Engineer: The target is NDP-sugar synthase from Candidatus Lokiarchaeota archaeon: MKEELKAIERILVDIKSISKEELNNMLKSLFTKISNHIDNYIGDYPTFIEPVYLEGNVEIGDDVLLGPNVYIGANVKIGDYVELSNTIIFDDVILGNNLKLENCIIAPNSHLNFENFKCNSTILSGKADSEKNLTKLSF

The starting minibinder is: SGEAERAVRELIAAIEAAFRSSPAEAPVRLDRINARFAELRASFSPDQKQRLIDAKRLAFFKNIDDLDERMKLFEQMRRLHKTLIQ

The predicted pose of the binder on its target:
């Protein structure tokens, strides 16, 4: 799991180095290696579909559904009414409310400081107060 | 108790049916379910409460894909949660 996460994180720095097919294969390989680690979070009864792996200091809002195949990096804050599946969230990410993310990769330090957003098979990055200011790269 | 467990299973089925019903019917059905939650919650174990909370979320997200339609049911979702945990 950790090696695959590091490989993906390096690709986020130089996205030209990989094809969409290669990235999808790396992501599918990572999903087969996500172990379940859901006993350390701040939140009020989130719902998990295993496997889900949470790093330290993860905050989860109300009525959140996580999984399957979700990795959440350290110091991540997730808003209310969020649905995540097949999604990798790196460290220090902030997510707003009423989001549906499927097969996404959220780059480190990204802030989705907005709500009512649905996305699939996309790399998301940047500190954005609205959807239009968020960097999106489909794969 | 077996009585409480039967009620939990019946409420889970009702939750599924409510979220599969029309947008006009769903709030009404969820309000009735919430009344049953308030009536029966003292007989539910923590595990039974978690199962009911999970069931409403799974049904909500599975049956309603449109984000604007989800927003229309946030108040019902909040009430169902608060009734069971308090």
């Amino acid at each position: 799991m950790k090696e695959e996460l590091k490989a993906i994180e390096r690709i986020l720095v130089d996205i030209k180095s990989i094809s969409k097919e290669e990235l999808n294969n790396m992501l599918k390989s990572l999903f087969t290696k996500i172990s379940n680690h859901i006993d350390n979070y701040i939140g009020d009864y989130p719902t998990f579909i295993e496997p889900v792996y949470l790093e330290g200091n993860v905050e989860i809002g109300d009525d959140v559904l996580l999984g399957p195949n979700v990795y959440i990096g350290a110091n991540v804050k997730i808003g209310d009414y969020v649905e995540l599946s097949n999604t990798i969230i790196f460290d220090d990410v902030i997510l707003g409310n009423n989001l549906k993310l499927e097969n996404c990769i959220i780059a480190p330090n990204s802030h989705l400081n907005f709500e009512n957003f649905k996305c699939n098979s996309t790399i998301l990055s940047g500190k954005a107060d609205s959807e239009k200011n968020l960097t999106k790269l489909s794969f | 108790s077996g009585e409480a467990e039967r009620a939990v299973r019946e409420l889970i089925a009702a939750i599924e049916a409510a979220f599969r019903s029309s947008p006009a019917e769903a709030p009404v059905r969820l309000d009735r379910i919430n009344a049953r939650f308030a009536e029966l919650r003292a007989s539910f174990s923590p595990d039974q409460k978690q199962r009911l909370i999970d069931a409403k979320r799974l049904a909500f997200f599975k049956n309603i894909d449109d984000l604007d339609e989800r927003m229309k049911l946030f108040e019902q979702m909040r009430r169902l949660h608060k009734t069971l945990i308090q």

Analyst: Every structure and binding outcome here is predicted, and none is measured.

Engineer: Does the first step, D54S/L67W, make this a better or a worse binder?

Analyst: A far worse one, by prediction, so the start remains the parent sequence, our best so far. The binder's D54, on helix 3, hydrogen-bonds to the target's T47, while serine makes no lasting contact. On helix 4, the binder's L67 rests against the target's N98, N116, F117 and K118. Tryptophan still covers that patch but loses a backbone hydrogen bond to N98, perhaps because its bulk displaces the helix. Either swap could be responsible.

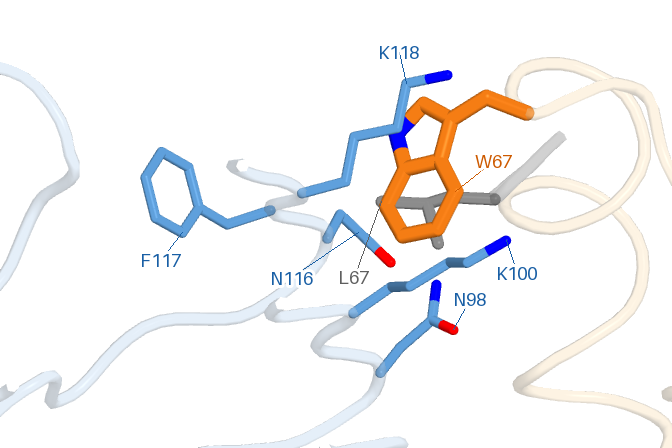
L67W beside the target's N98, K100, N116, F117 and K118, with the old side chain gray, the new one orange and target residues blue. Here and below, any dashes link polar atoms that lie close in one sampled model; the text follows the consensus of the predictions, so the two can differ.

Engineer: What happens to binding if we go with K56M/I85A?

Analyst: Predicted binding gets weaker, and neither swap is kept. The binder's K56, on helix 3, forms a salt bridge with the target's D63, which uncharged methionine cannot do. Near the end of helix 4, I85 leans on the target's Y45, and the shorter alanine loses that contact. The binder's M77 also comes away from D63.

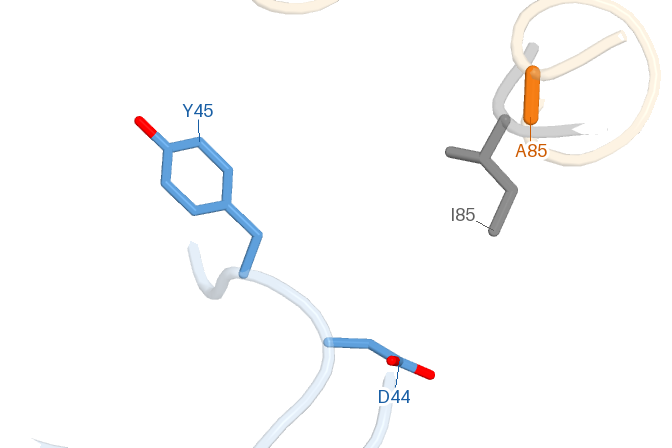
I85A with the target's D44 and Y45.

Engineer: Is the R70K variant a weaker or stronger partner for the target?

Analyst: Weaker, the prediction suggests. Lysine keeps this helix 4 position's salt bridge to the target's E83 and avoids arginine's close approach to the target's positive K100. However, the binder's F61 loses the target's D63 and V82, and its L67 stops resting against the target's N98. Arginine's longer reach may let those neighbors settle better.

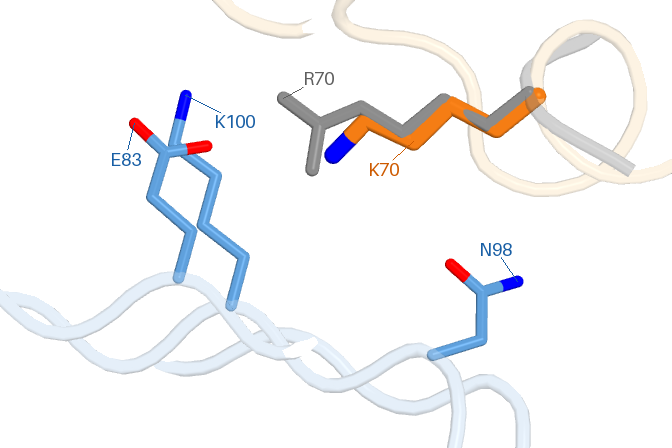
R70K with the target's E83, N98 and K100.

Engineer: Would D65S be preferred over the parent sequence for engaging the target?

Analyst: No, neither is predicted to bind better, so D65 stays. From a binder loop, it forms salt bridges with the target's K100 and K118, plus a backbone hydrogen bond to K118. Serine only grazes K118. Those bonds may add little overall, as often happens where water competes for charged groups.

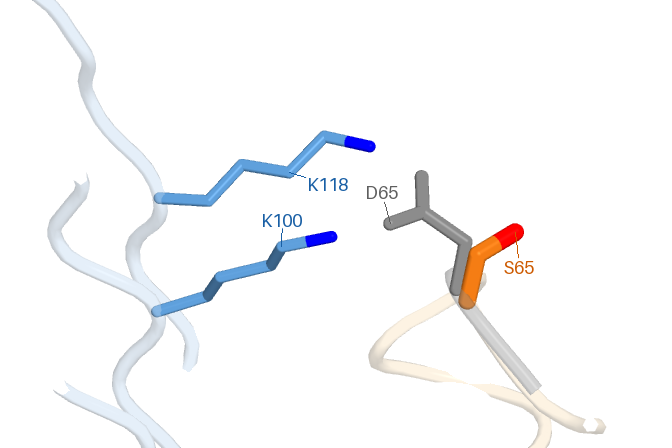
D65S with the target's K100 and K118.

Engineer: Does F74V/R78E give a better or a worse binder?

Analyst: A worse one, as modelled. Both swaps are on helix 4. The binder's F74 spans the target's Y81 and N98, whereas valine reaches only Y81. The new E78 hydrogen-bonds to Y81, which R78 hardly met, and the binder's M71 settles against N98. Losing the ring may outweigh those gains, but the charge reversal could also hurt.

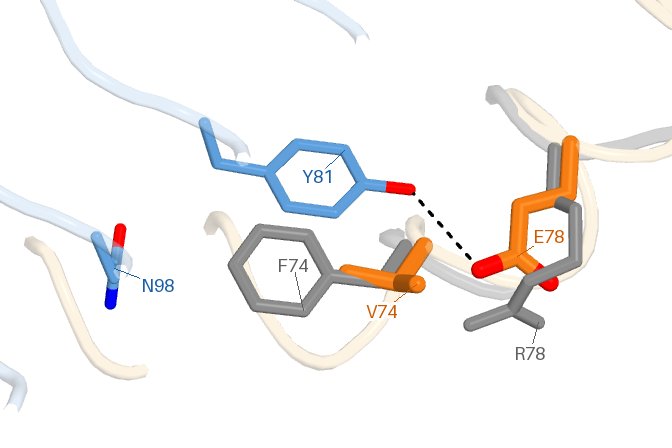
F74V/R78E with the target's Y81 and N98.

Engineer: How does binding change with R57P/L67A?

Analyst: It is predicted to get far weaker. The binder's R57 forms a salt bridge with the target's D63 and hydrogen-bonds to its T47 and the backbone of its Y45. The variant cannot be placed reliably, so its contacts are unknown. Proline probably disrupts helix 3, and alanine offers much less surface than leucine, but their effects cannot be separated.

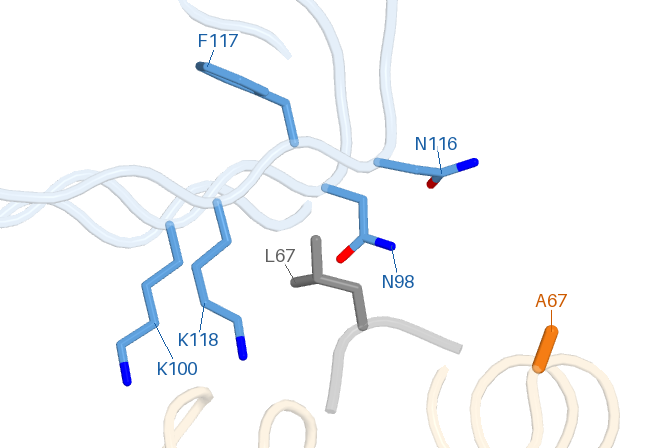
L67A, laid onto the parent sequence's pose, with the target's N98, K100, N116, F117 and K118.

Engineer: Is K56N a weaker or stronger partner?

Analyst: Far weaker, it appears from the prediction. No trustworthy bound arrangement emerges, so any explanation rests on the old contact. Asparagine is short and neutral and cannot replace lysine's salt bridge to the target's D63, which suggests that this pairing helps anchor the binder.

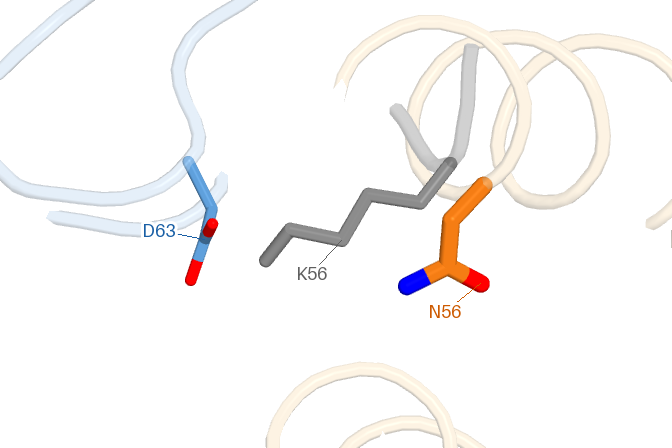
K56N with the target's D63.

Engineer: Would L67Y be preferred over the parent sequence?

Analyst: No, the parent sequence is expected to bind far better. Tyrosine still meets the target's N98 and N116 but loses its F117 and K118, along with the backbone hydrogen bond to N98. The binder's F61 also loses part of its footing. The ring seems to fit poorly, and new salt bridges from the binder's R78 to the target's D62 and D80 do not compensate.

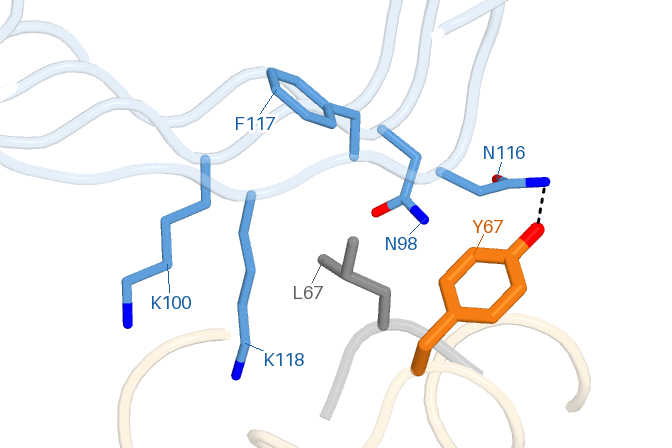
L67Y with the target's N98, K100, N116, F117 and K118.

Engineer: Does M71A turn this into a better or a worse binder?

Analyst: A better one, by prediction, and it becomes the parent sequence. The binder's M71, on helix 4, only brushes the target's N98 and N116, and alanine just skims N98. The contacts don't explain the gain, though removing a long, flexible side chain might ease the fit.

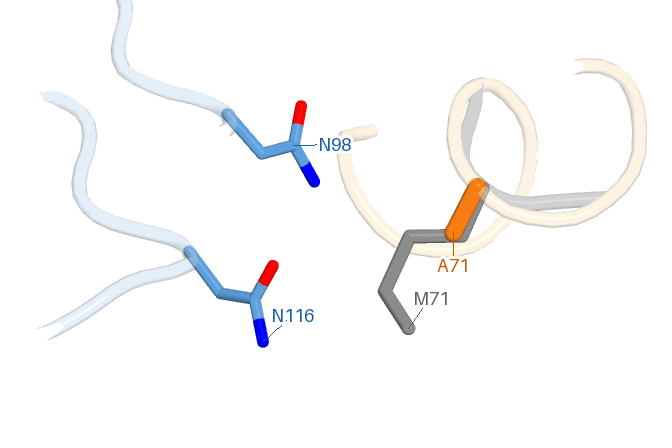
M71A with the target's N98 and N116.

Engineer: What happens to binding if we add F61I?

Analyst: Computed binding gets weaker, so F61 stays. From helix 3, its ring lies across the target's D63, L65, Y81, V82 and E83, and isoleucine retains only L65 and E83. The binder's H81 gains hydrogen bonds to the target's D62 and the backbone of its D44, but these apparently cannot make up for a broad, flat ring.

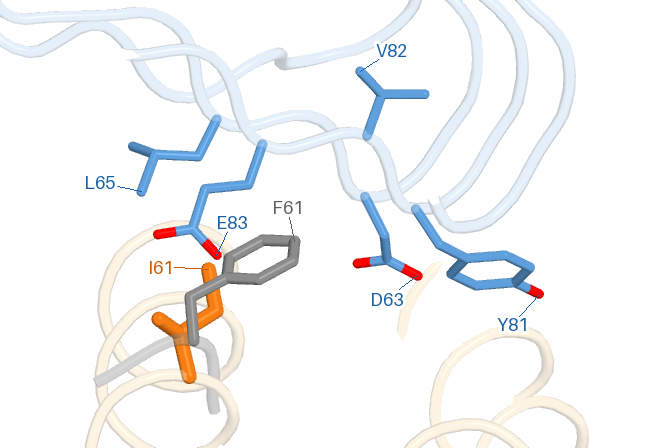
F61I with the target's D63, L65, Y81, V82 and E83.

Engineer: Is the I85Q variant a weaker or stronger partner?

Analyst: Stronger, the prediction indicates, so it joins M71A in the parent sequence. Glutamine gives up isoleucine's contact with the target's Y45 and finds no stable partner. Meanwhile, the binder's R57 gains contact with the target's P46, and its L58 with the target's T47. The benefit may be indirect, through better seating of helix 3.

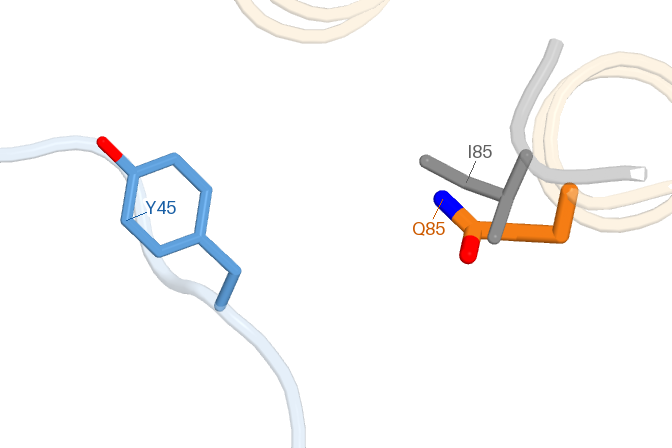
I85Q with the target's Y45.

Engineer: Would F61Q be preferred for engaging the target?

Analyst: No, the parent sequence is predicted to bind far better. The variant's placement is too uncertain to read contacts from. A flexible, polar glutamine is presumably a poor substitute for a ring against the target's L65, Y81 and V82, consistent with even hydrophobic isoleucine falling short.

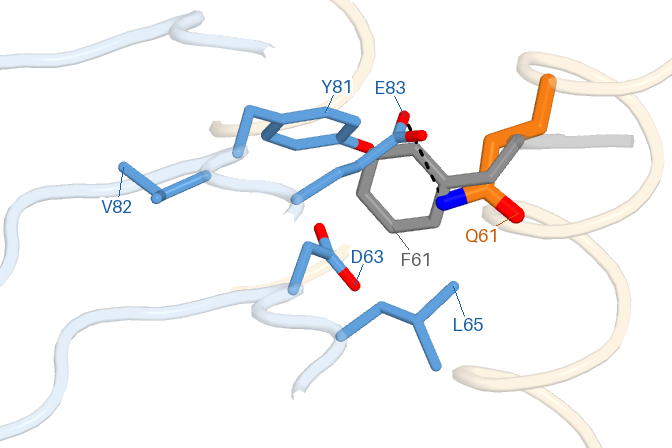
F61Q with the target's D63, L65, Y81, V82 and E83.

Engineer: Does R70Q make a better or a worse binder?

Analyst: A far worse one, as computed. Glutamine loses the salt bridge to the target's E83 and scarcely reaches its N98. The binder's L67 also loses its hydrogen bond and packing with N98. Since lysine keeps the bridge and suffers less, both charge and arginine's shape seem to matter.

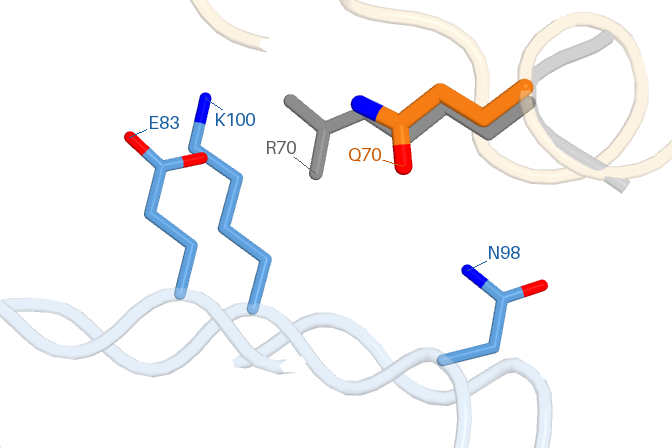
R70Q with the target's E83, N98 and K100.

Engineer: What happens with K56M on its own?

Analyst: Predicted binding gets far weaker. The salt bridge to the target's D63 disappears again, as does the contact between D63 and the binder's M77. A new bridge from the binder's R78 to the target's D62 does not rescue it. Methionine is close to lysine in size, so the missing charge is the likely cause.

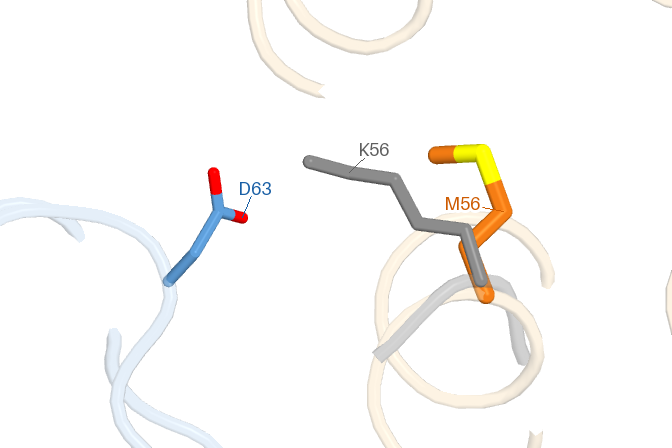
K56M with the target's D63.

Engineer: Is L67W alone a weaker or stronger partner?

Analyst: Far weaker, according to the prediction. Tryptophan adds contacts with the target's L99 and K100 and hydrogen-bonds to the backbone of its N116. Yet the backbone bond to the target's N98 goes, and the binder's D54 lets go of the target's T47. The large ring may gain local contact by shifting the rest of the binder.

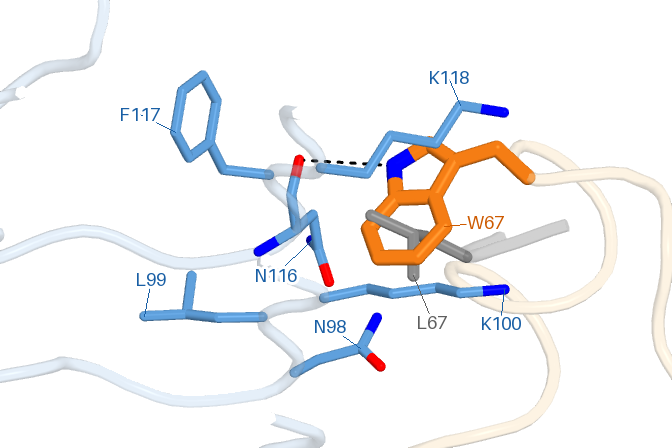
L67W with the target's N98, L99, K100, N116, F117 and K118.

Engineer: Would Q50N/R57N be preferred over the parent sequence?

Analyst: Yes, it is predicted to bind better, and both helix 3 swaps are carried forward. The binder's N50 rests on the target's Y45, as Q50 did. N57 gives up arginine's salt bridges to the target's D44 and D63 and its contacts with Y45 and P46, but keeps the hydrogen bond to the target's T47 and nestles against it. The binder's I53 and D54 now press against Y45, with D54 adding a hydrogen bond. Shorter side chains may let the helix sit closer, though neither swap can be credited alone.

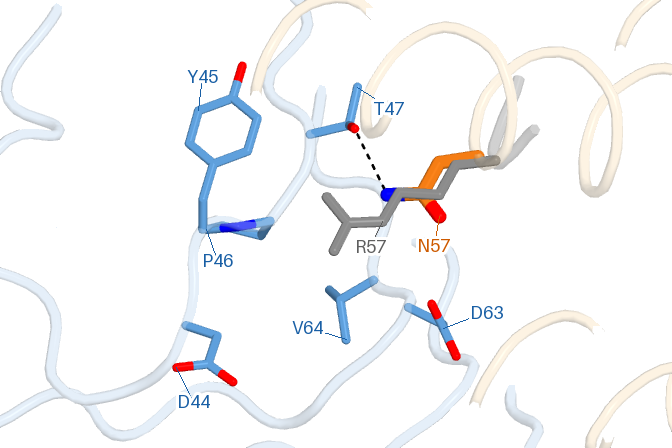
R57N with the target's D44, Y45, P46, T47, D63 and V64.

Engineer: Does N50Y/K56N give a better or a worse binder?

Analyst: A far worse one, as modelled. Tyrosine keeps contact with the target's Y45, but N56 loses the salt bridge to the target's D63. The binder's D54 also parts from Y45, and its D65 loses the backbone bond to the target's K118. K56N alone is very damaging in an earlier step, so it may suffice here, leaving tyrosine's effect unclear.

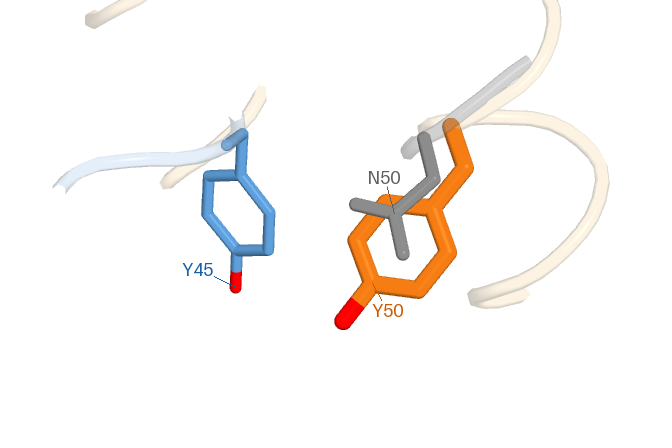
N50Y with the target's Y45.

Engineer: What happens to binding with N50I/F74D?

Analyst: It is expected to get far weaker, so the parent sequence stands. Isoleucine still touches the target's Y45. Aspartate keeps the packing and backbone hydrogen bond with the target's Y81 but loses its N98, as valine did. The binder's D54 and D65 suffer the same losses as in the previous step. Putting a charge in place of a ring is plausibly costly, although the swap at 50 may contribute.

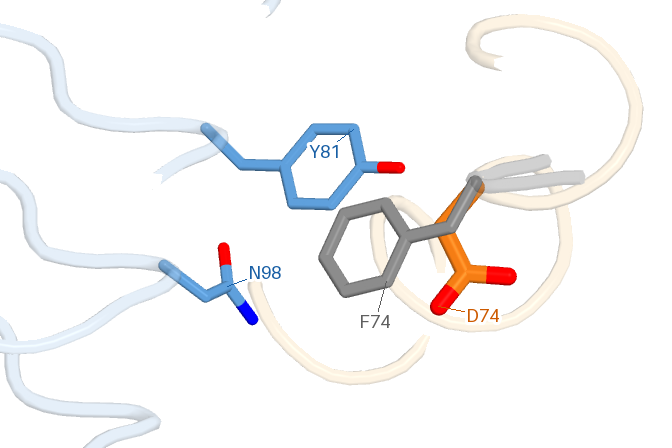
F74D with the target's Y81 and N98.

Engineer: Which design comes out best overall?

Analyst: The one carrying Q50N/R57N/M71A/I85Q, which is predicted to bind far better than the start and has a confidently modelled interface: SGEAERAVRELIAAIEAAFRSSPAEAPVRLDRINARFAELRASFSPDQKNRLIDAKNLAFFKNIDDLDERAKLFEQMRRLHKTLQQ

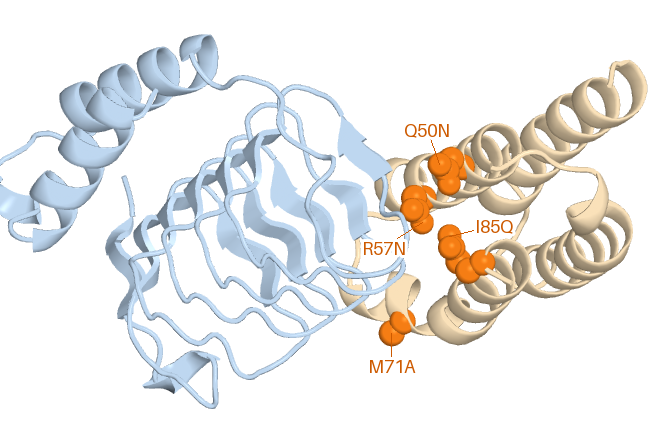
The whole final complex, with the target pale blue, the binder pale orange and the side chains changed by Q50N/R57N/M71A/I85Q as orange spheres.

Engineer: What does this target want from a binder?

Analyst: The predictions favor two positive anchors on the binder: lysine at 56 for the target's D63, and arginine at 70 for its E83. They also favor closely fitted hydrophobic side chains, with phenylalanine at 61 across the target's L65, Y81 and V82, and leucine at 67 against its N98, N116, F117 and K118. Phenylalanine at 74, spanning the target's Y81 and N98, looks useful too, though that evidence comes from paired swaps.

Near the target's Y45 and T47, the predictions prefer the binder's N50 and N57 together, alongside I53 and D54. Alanine suits binder position 71, and glutamine suits 85, where it ends up against the target's D44. The loop position 65 tolerates serine.

They argue against neutral residues at binder positions 56 and 70, lysine at 70, smaller side chains at 61, large rings at 67 and probably proline within helix 3. Extra contacts at one position seem to help little if they unseat the rest of the interface.